# Shaping a minibinder against an Ilyobacter hydrolase

The target was a hydrolase from Ilyobacter.

Target sequence: MIIAIDFDGTIVESAFPKIGKIKANAERVIKRLFGEGHKIIIWTCRPINNKGLDEMKKWLKENDIPYHKINENIDGIGMTTSNKVCADVYIDDMDVHCMEKGVDWYHIEEIFENTGVFRLKFPKPSRS

Starting binder sequence: QRVNAVEIKPRRIGDDEYLFEAVFFMDDGSTIKKEGMTESEADRFRDFINREGEKAGYDFSYLDVLRLIETFENQ

The predicted pose of the binder on its target:
């Protein structure tokens, strides 16, 4: 699958223009998705013209968050798009379902467990 | 010693370059790892683990894990 993930308020707590604290379980779940062979697009509103995007890229590498593309389609999807990246799933704190409690990576992981996104069938490790 | 869980994880080896490792979490808290897989190898190993898990009822000893890894590597 192709999974588009926002940065501010989704991977990290909302603190723009600064980078907030990483949200609980975000690194682990993203690494699990990446390890399952899913493609990760970081889809952000951070601007290119004041180093906001570059600062995010540096942070992602320093904090070991894997991804395939930033604000671009995955190669070889067989189409071009305008401003929207093409993904199967979009994870964003601006989703209407996130209005009350924000992004919960443990709950997201449960949804992916229940919908067959994780193909390795052994039980997951205990939370810690 | 039985397997509690298996997870396949990325390991960054360059700016945009990843290898993959499988981690078998044993019930005594120890781990067994298969490291250094390409994405293609990791995909094949996932399918292999699932096939062998189905045959064995997802019940692997420490020795079973070592045999699984050896069998896969000799394909």
């Amino acid at each position: 699958m192709i999974i588009a993930i926002d940065f501010d308020g989704t991977i990290v707590e909302s603190a723009f223009p600064k980078i907030g604290k990483i949200k609980a379980n975000a690194e682990r779940v993203i690494k699990r998705l990446f390890g399952e062979g899913h493609k990760i697009i970081i889809w952000t509103c951070r601007p290119i013209n004041n180093k906001g995007l570059d600062e995010m890229k540096k942070w992602l590498k320093e904090n070991d968050i894997p991804y395939h593309k930033i604000n671009e389609n995955i190669d070889g999807i067989g189409m071009t798009t305008s401003n929207k990246v093409c993904a199967d799933v979009y994870i964003d704190d601006m989703d209407v379902h996130c209005m009350e409690k924000g992004v919960d990576w443990y709950h997201i992981e449960e949804i992916f467990e229940n919908t067959g996104v994780f193909r390795l069938k052994f039980p997951k490790p205990s939370r810690s | 010693q039985r397997v509690n869980a298996v997870e396949i994880k990325p390991r960054r080896i360059g700016d945009d370059e990843y290898l993959f490792e499988a981690v078998f979490f044993m019930d005594d808290g120890s781990t067994i790892k298969k490291e250094g897989m390409t994405e293609s190898e990791a995909d094949r190993f996932r399918d292999f683990i699932n096939r062998e898990g189905e045959k064995a009822g997802y019940d692997f000893s420490y020795l079973d894990v070592l045999r699984l890894i050896e069998t896969f590597e000799n394909q």

Every structure and every effect on binding described here was computed, not measured.

## The binder's first strand and first helix

The predicted outcome of P10A with E39R was a loss of binding. The binder's Pro10 had rested against the target's Lys31, Phe34 and Pro66, while Glu39, on the binder's first helix, had formed a salt bridge with target Lys39. The mutant could not be placed reliably. Alanine offers less packing surface and arginine could repel the lysine, so either edit may have been responsible. The starting design remained the incumbent, the best so far.

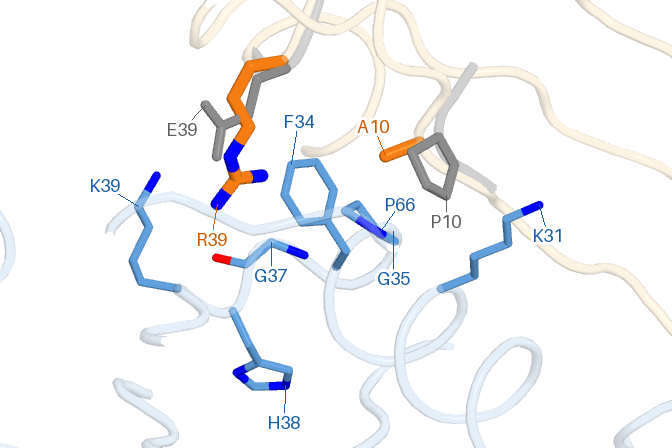
P10A and E39R overlaid on the earlier pose near target Phe34, Lys39 and Pro66, with old side chains gray, new ones orange and target residues blue. These views use one predicted model apiece and draw its polar contacts as dashes; some don't hold up in repeat predictions, and the text doesn't count them.

The binding outlook for V6L was computed as neutral, and the edit was not kept. Like valine, leucine at this first-strand position touched the target's Leu120 and Phe122. Binder Ile49 and Asn50 lost contact with that Leu120, and binder Asp43 lost its salt bridge to target Arg119, at no evident cost.

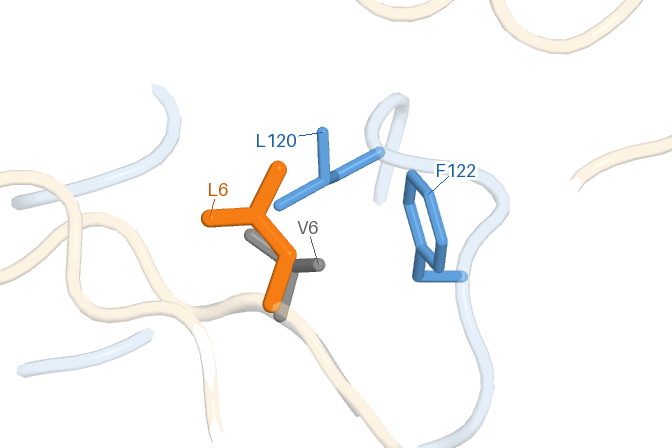
V6L beside target Leu120 and Phe122.

R46W with Y58N sent predicted binding down relative to the incumbent. On the binder's first helix, Arg46 had formed a salt bridge with target Glu36, hydrogen-bonded to the backbone of target Gly35, and lain against target Arg119 and Leu120. The binder's loop residue Tyr58 had covered target Lys121 and Phe122. No dependable complex emerged, and the two effects could not be separated.

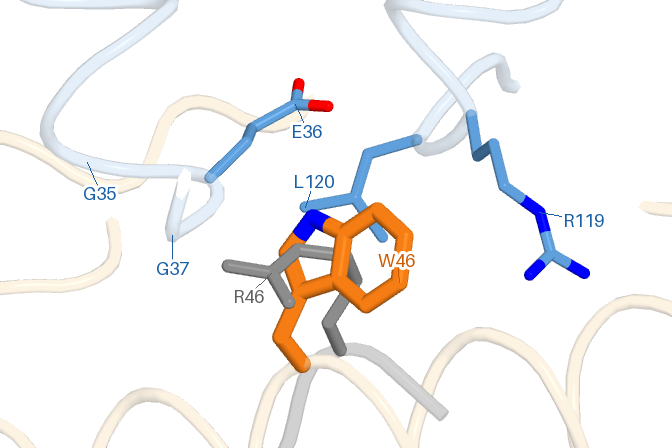
R46W among target Gly35, Glu36, Arg119 and Leu120.

## Around the target's Phe122

When A5Y and I49L were modeled together, the complex was about as stable as before, and the incumbent stayed. The binder's Ala5 had met target Lys124 and Pro125, whereas tyrosine only grazed target Pro123. On the binder's helix, Leu49 preserved isoleucine's contacts with target Leu120 and Phe122, although binder Val3 let go of the latter.

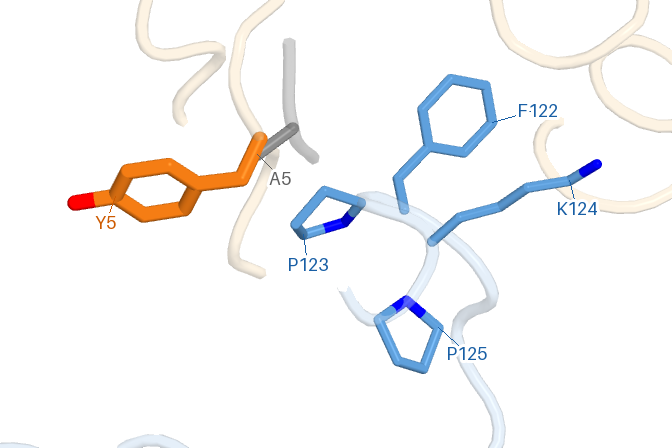
A5Y near the target stretch from Phe122 to Pro125.

Introducing F60N was predicted to leave affinity about the same, and it was not adopted. The binder's loop residue Phe60 had leaned on target Phe122, while asparagine found no lasting partner. This aromatic contact therefore appeared dispensable: not every contact seen in a model carries weight.

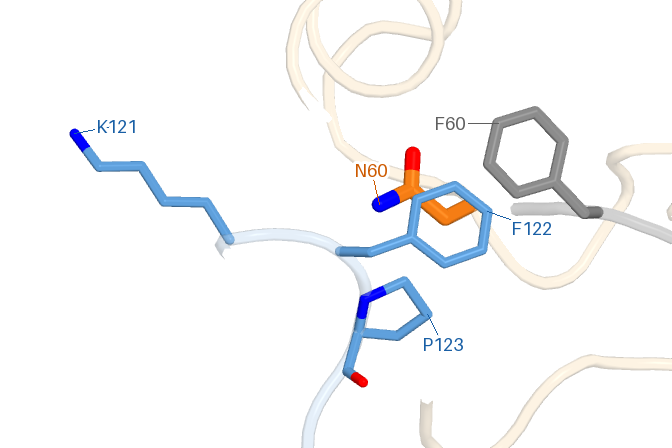
F60N near target Lys121, Phe122 and Pro123, with the old binder overlaid on the new pose.

Following R46W with Y58I, the binder was expected to bind more weakly. Again there was no trustworthy pose in which to inspect new contacts. Tryptophan at binder position 46 had now fared poorly with both a polar and a nonpolar residue at 58. Its bulk may have been unwelcome near target Glu36, but both mutants also lacked Tyr58.

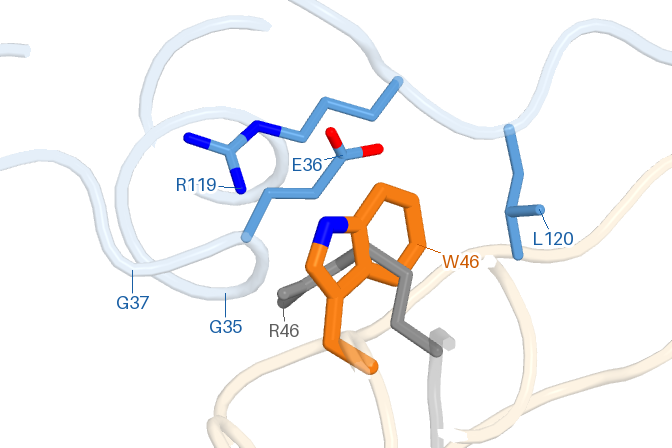
R46W beside target Glu36, Gly37, Arg119 and Leu120.

The computed outcome of A5F with F60L was no real change in binding, so the starting design stood. Binder Phe5 merely brushed target Phe122 and Pro123, while binder Leu60 maintained the contact with Phe122. Neither aromatic ring tried at position 5 had found a snug place.

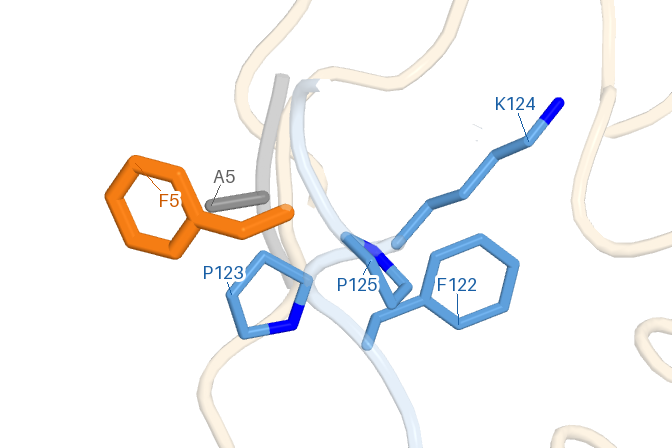
A5F near target Phe122, Pro123, Lys124 and Pro125.

## The strand facing the target's Lys31 and Arg32

The predicted binding outlook for K9L was strongly positive. Lys9, on the binder's first strand, had lacked a stable partner, but leucine settled against target Lys31. A lysine's hydrocarbon stem can serve as a packing surface, and the edit probably also removed an unfavorable positive charge near target Lys31 and Arg32. Some contacts lapsed, including binder Ile49 with target Phe122. This mutant became the incumbent.

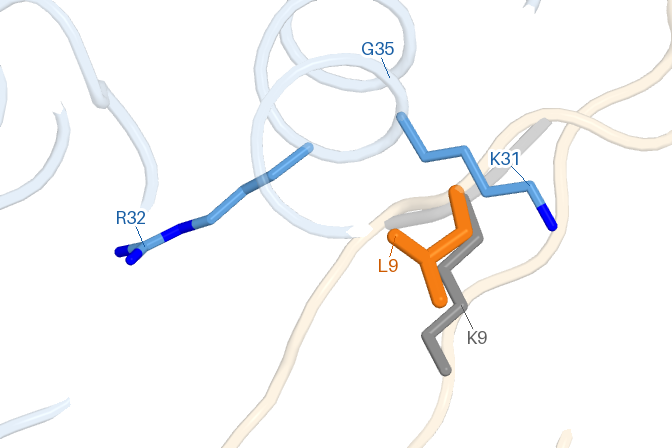
K9L beside target Lys31, Arg32 and Gly35.

With E7D and L9M on the binder, modeled binding fell below the incumbent's. Binder Glu7, which by now lay against target Arg32, gave way to an aspartate that formed a salt bridge with it, and Met9 still touched target Lys31. These contacts did not explain the decline.

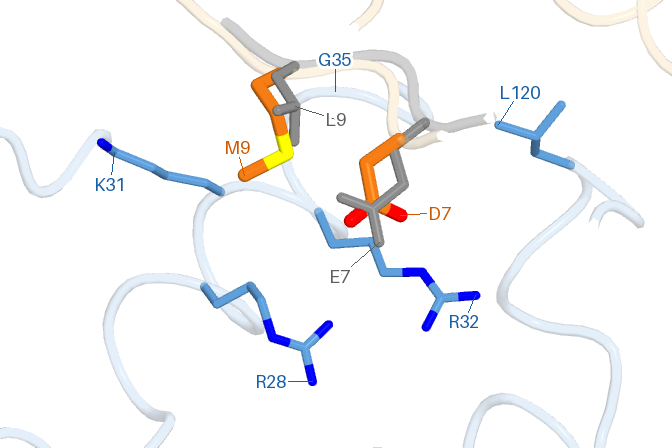
E7D and L9M near target Arg28, Lys31 and Arg32.

When P10L was modeled, the complex was greatly destabilized, and no reliable arrangement was found. As a lone edit, it showed the importance of the binder's Pro10. The compact ring presumably fitted against target Lys31, Phe34 and Pro66, or constrained the strand, in a way leucine could not. The earlier loss involving P10A was consistent with this.

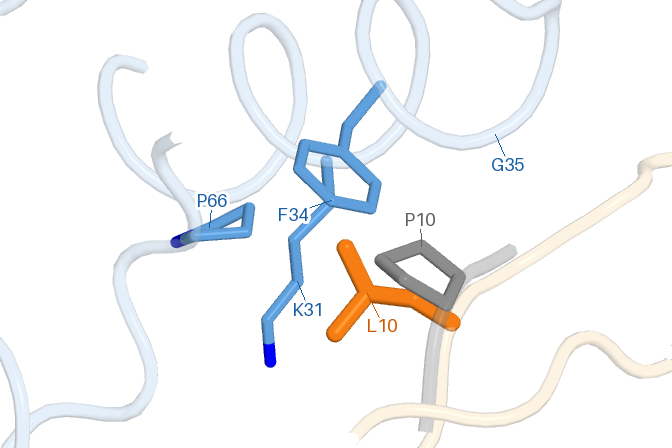
P10L among target Lys31, Phe34, Gly35 and Pro66.

Introducing E7Y kept predicted affinity roughly level, and the edit was set aside. Tyrosine lay on target Arg32 as glutamate had. Elsewhere, binder Ile49 regained target Phe122, while binder Asp43 lost its salt bridge to target Arg119. Position 7 apparently did not require a negative charge.

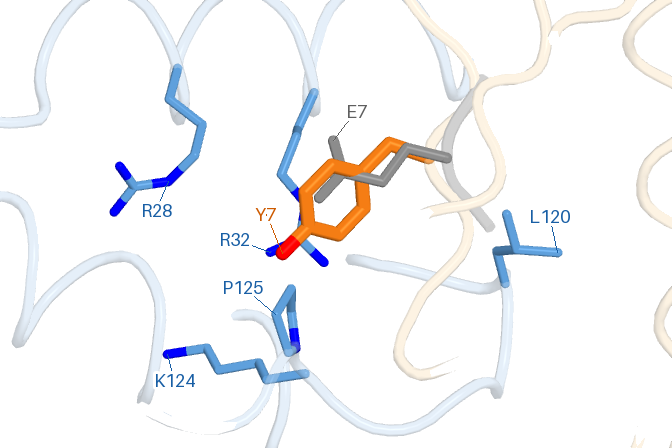
E7Y with target Arg28, Arg32 and Leu120.

Following E7S with I49R, the binder was predicted to bind far more weakly, and its placement became uncertain. Binder Glu7 had touched target Arg32, and binder Ile49 target Leu120. Putting a charged arginine against that hydrophobic surface was a plausible cause, though the short serine may also have sacrificed packing.

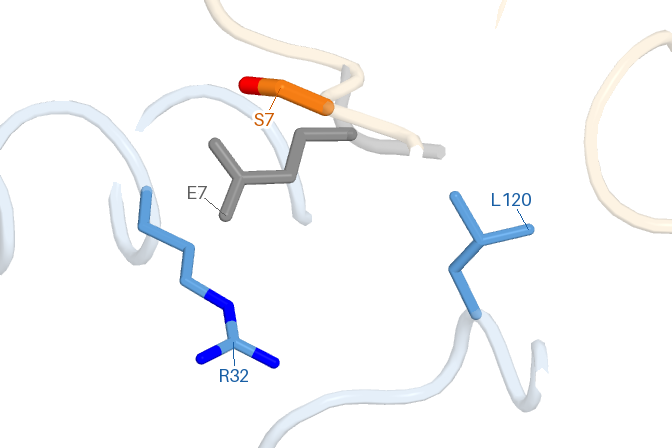
E7S overlaid on the earlier pose, near target Arg32 and Leu120.

## The first helix and its neighboring strands

The predicted outcome of E39F with R46Y was a large loss of binding. Binder Phe39 lay on target Gly37 instead of pairing with target Lys39. Binder Tyr46 hydrogen-bonded to target Glu36 and to the backbone of target Arg119 and Leu120, but could not reproduce arginine's salt bridge. The new contacts seemingly failed to repay the lost charge pairs, though neither edit was isolated.

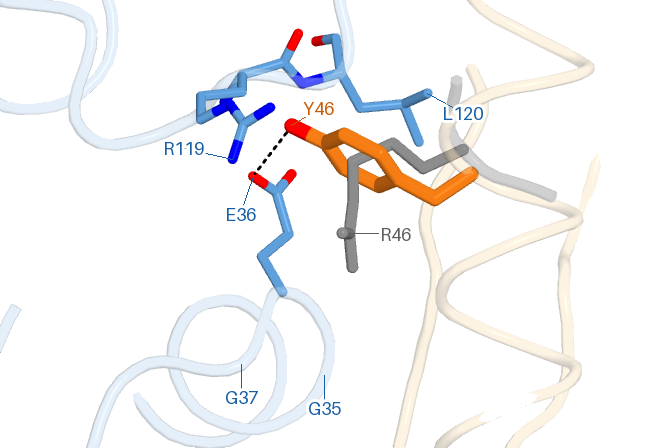
R46Y among target Glu36, Arg119 and Leu120.

The computed binding outlook for V6A with I49L was positive, and both edits entered the incumbent. Binder Ala6 gave up target Leu120 but held Phe122, while binder Leu49 reached both. Binder Phe24 also met target Phe122, binder Val3 shifted to target Pro123, and binder Arg46 gained a hydrogen bond to the backbone of target Glu36. I49L had earlier been neutral alongside A5Y, so the smaller residue at 6 may have made room for repacking, although the background design also differed.

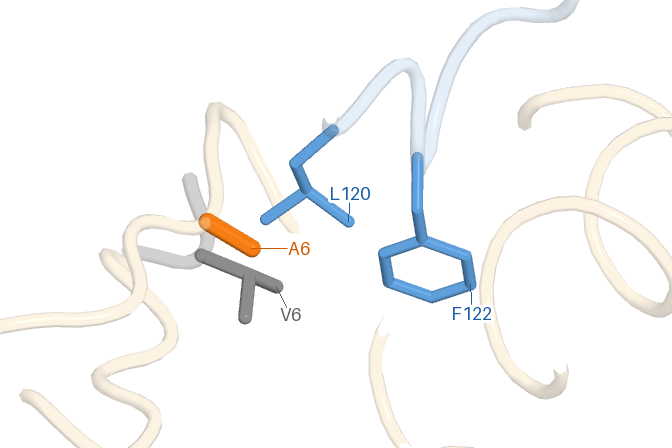
V6A beside target Leu120 and Phe122.

E39D with G53I took predicted binding down from the new incumbent. The binder's shorter Asp39 scarcely reached target Lys39. Farther along the helix, Ile53 pressed on target Phe122, which glycine had only skimmed, but binder Phe24 and Leu49 lost their hold on that ring. The added bulk may have displaced better packing.

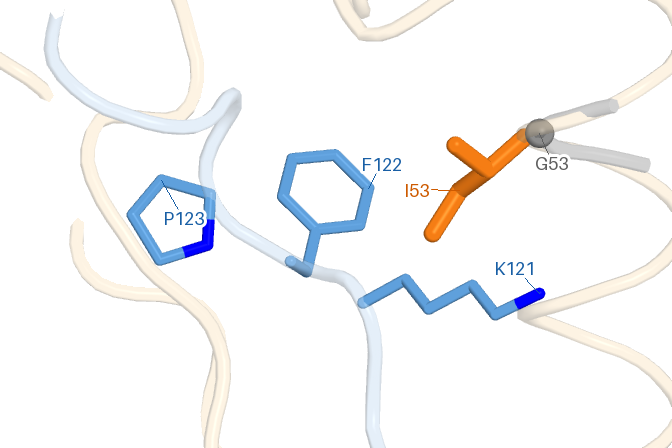
G53I near target Lys121, Phe122 and Pro123.

When Y18L and F24L were modeled on the binder's second strand, the complex was severely destabilized. Tyr18 had spanned target Phe34 and Pro66, whereas leucine reached only Phe34. Binder Leu24 still touched target Phe122. Losing Pro66 was the visible change, but either aromatic ring could have mattered.

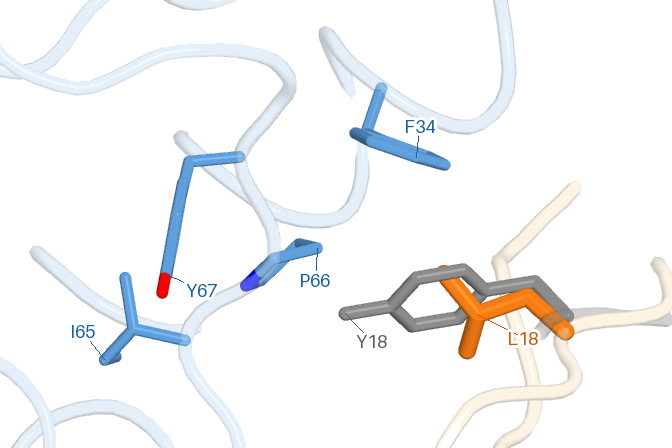
Y18L beside target Phe34, Ile65, Pro66 and Tyr67.

Introducing E39D with G53A lowered the expected affinity. Binder Asp39 had no persistent contact, and even the small Ala53 met target Phe122 as binder Phe24 lost it. Both E39D mutants had thus surrendered the salt bridge to target Lys39, suggesting that reach mattered as well as charge. Both also replaced Gly53, however, so the cause remained open.

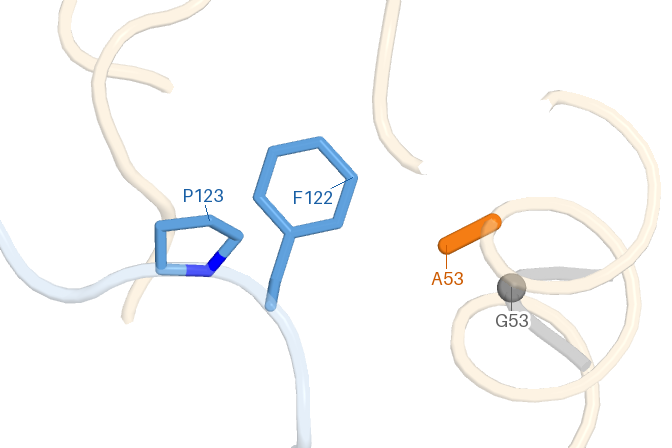
G53A near target Phe122 and Pro123.

Following R46Q with Y58A, the binder was predicted to bind more strongly, and both edits were kept. Binder Gln46 still lay against target Glu36 and Arg119, without arginine's salt bridge or backbone hydrogen bonds. It also no longer put a positive charge beside that Arg119, which may explain why binder Asp43 and Asp47 now paired with it. Binder Tyr58 had lately covered target Lys124 and Pro125; alanine touched target Ser126 instead, and binder Glu54 gained a salt bridge to target Lys124. Neither edit could be credited alone.

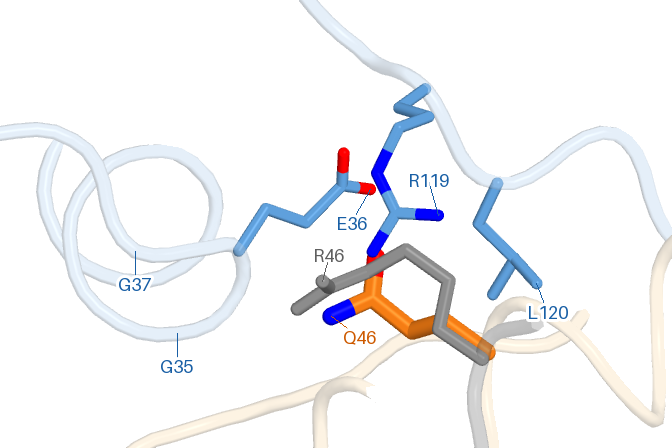
R46Q among target Gly35, Glu36, Arg119 and Leu120.

## The interface as a whole

The best design carried V6A, K9L, R46Q, I49L and Y58A. It was predicted to bind far better than the starting design, with a confidently modeled interface.

Final binder sequence: QRVNAAEILPRRIGDDEYLFEAVFFMDDGSTIKKEGMTESEADRFQDFLNREGEKAGADFSYLDVLRLIETFENQ

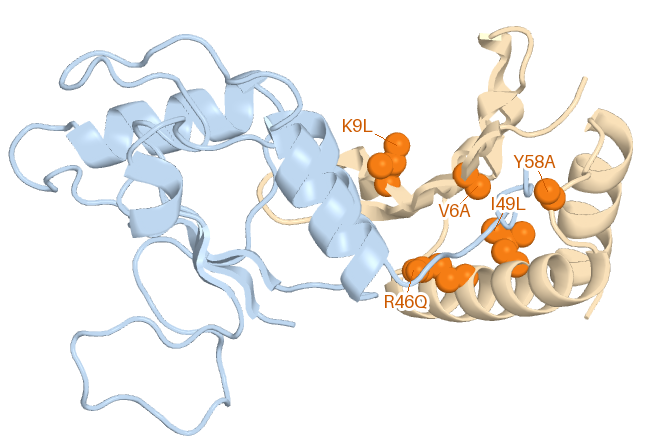
The final complex, with the target pale blue, the binder pale orange and side chains that differ from the start as orange spheres.

The predictions favored nonpolar packing on the target's Lys31, Phe34 and Pro66. On the binder, that meant leucine at 9 and proline at 10, each supported by a single edit, with aromatic Tyr18 and the untested Phe20 alongside. Around target Leu120 and Phe122, they favored a binder cluster of small Ala6, aromatic Phe24 and aliphatic Leu49, with glycine left at 53.

Along the binder's first helix, the preferred design matched acids to the target's basic residues: Glu39 to target Lys39, Asp43 and Asp47 to target Arg119, and Glu54 to target Lys124. Neutral Gln46 and small Ala58 accompanied that arrangement. Binder positions 5 and 60 were tolerant, and 7 accepted tyrosine.

The predictions argued most directly against lysine at 9 and leucine at 10. On the weaker evidence of paired edits, they also disfavored aromatics at 46, arginine at 49, replacing Glu39 or Gly53, and trading the rings at 18 and 24 for leucines.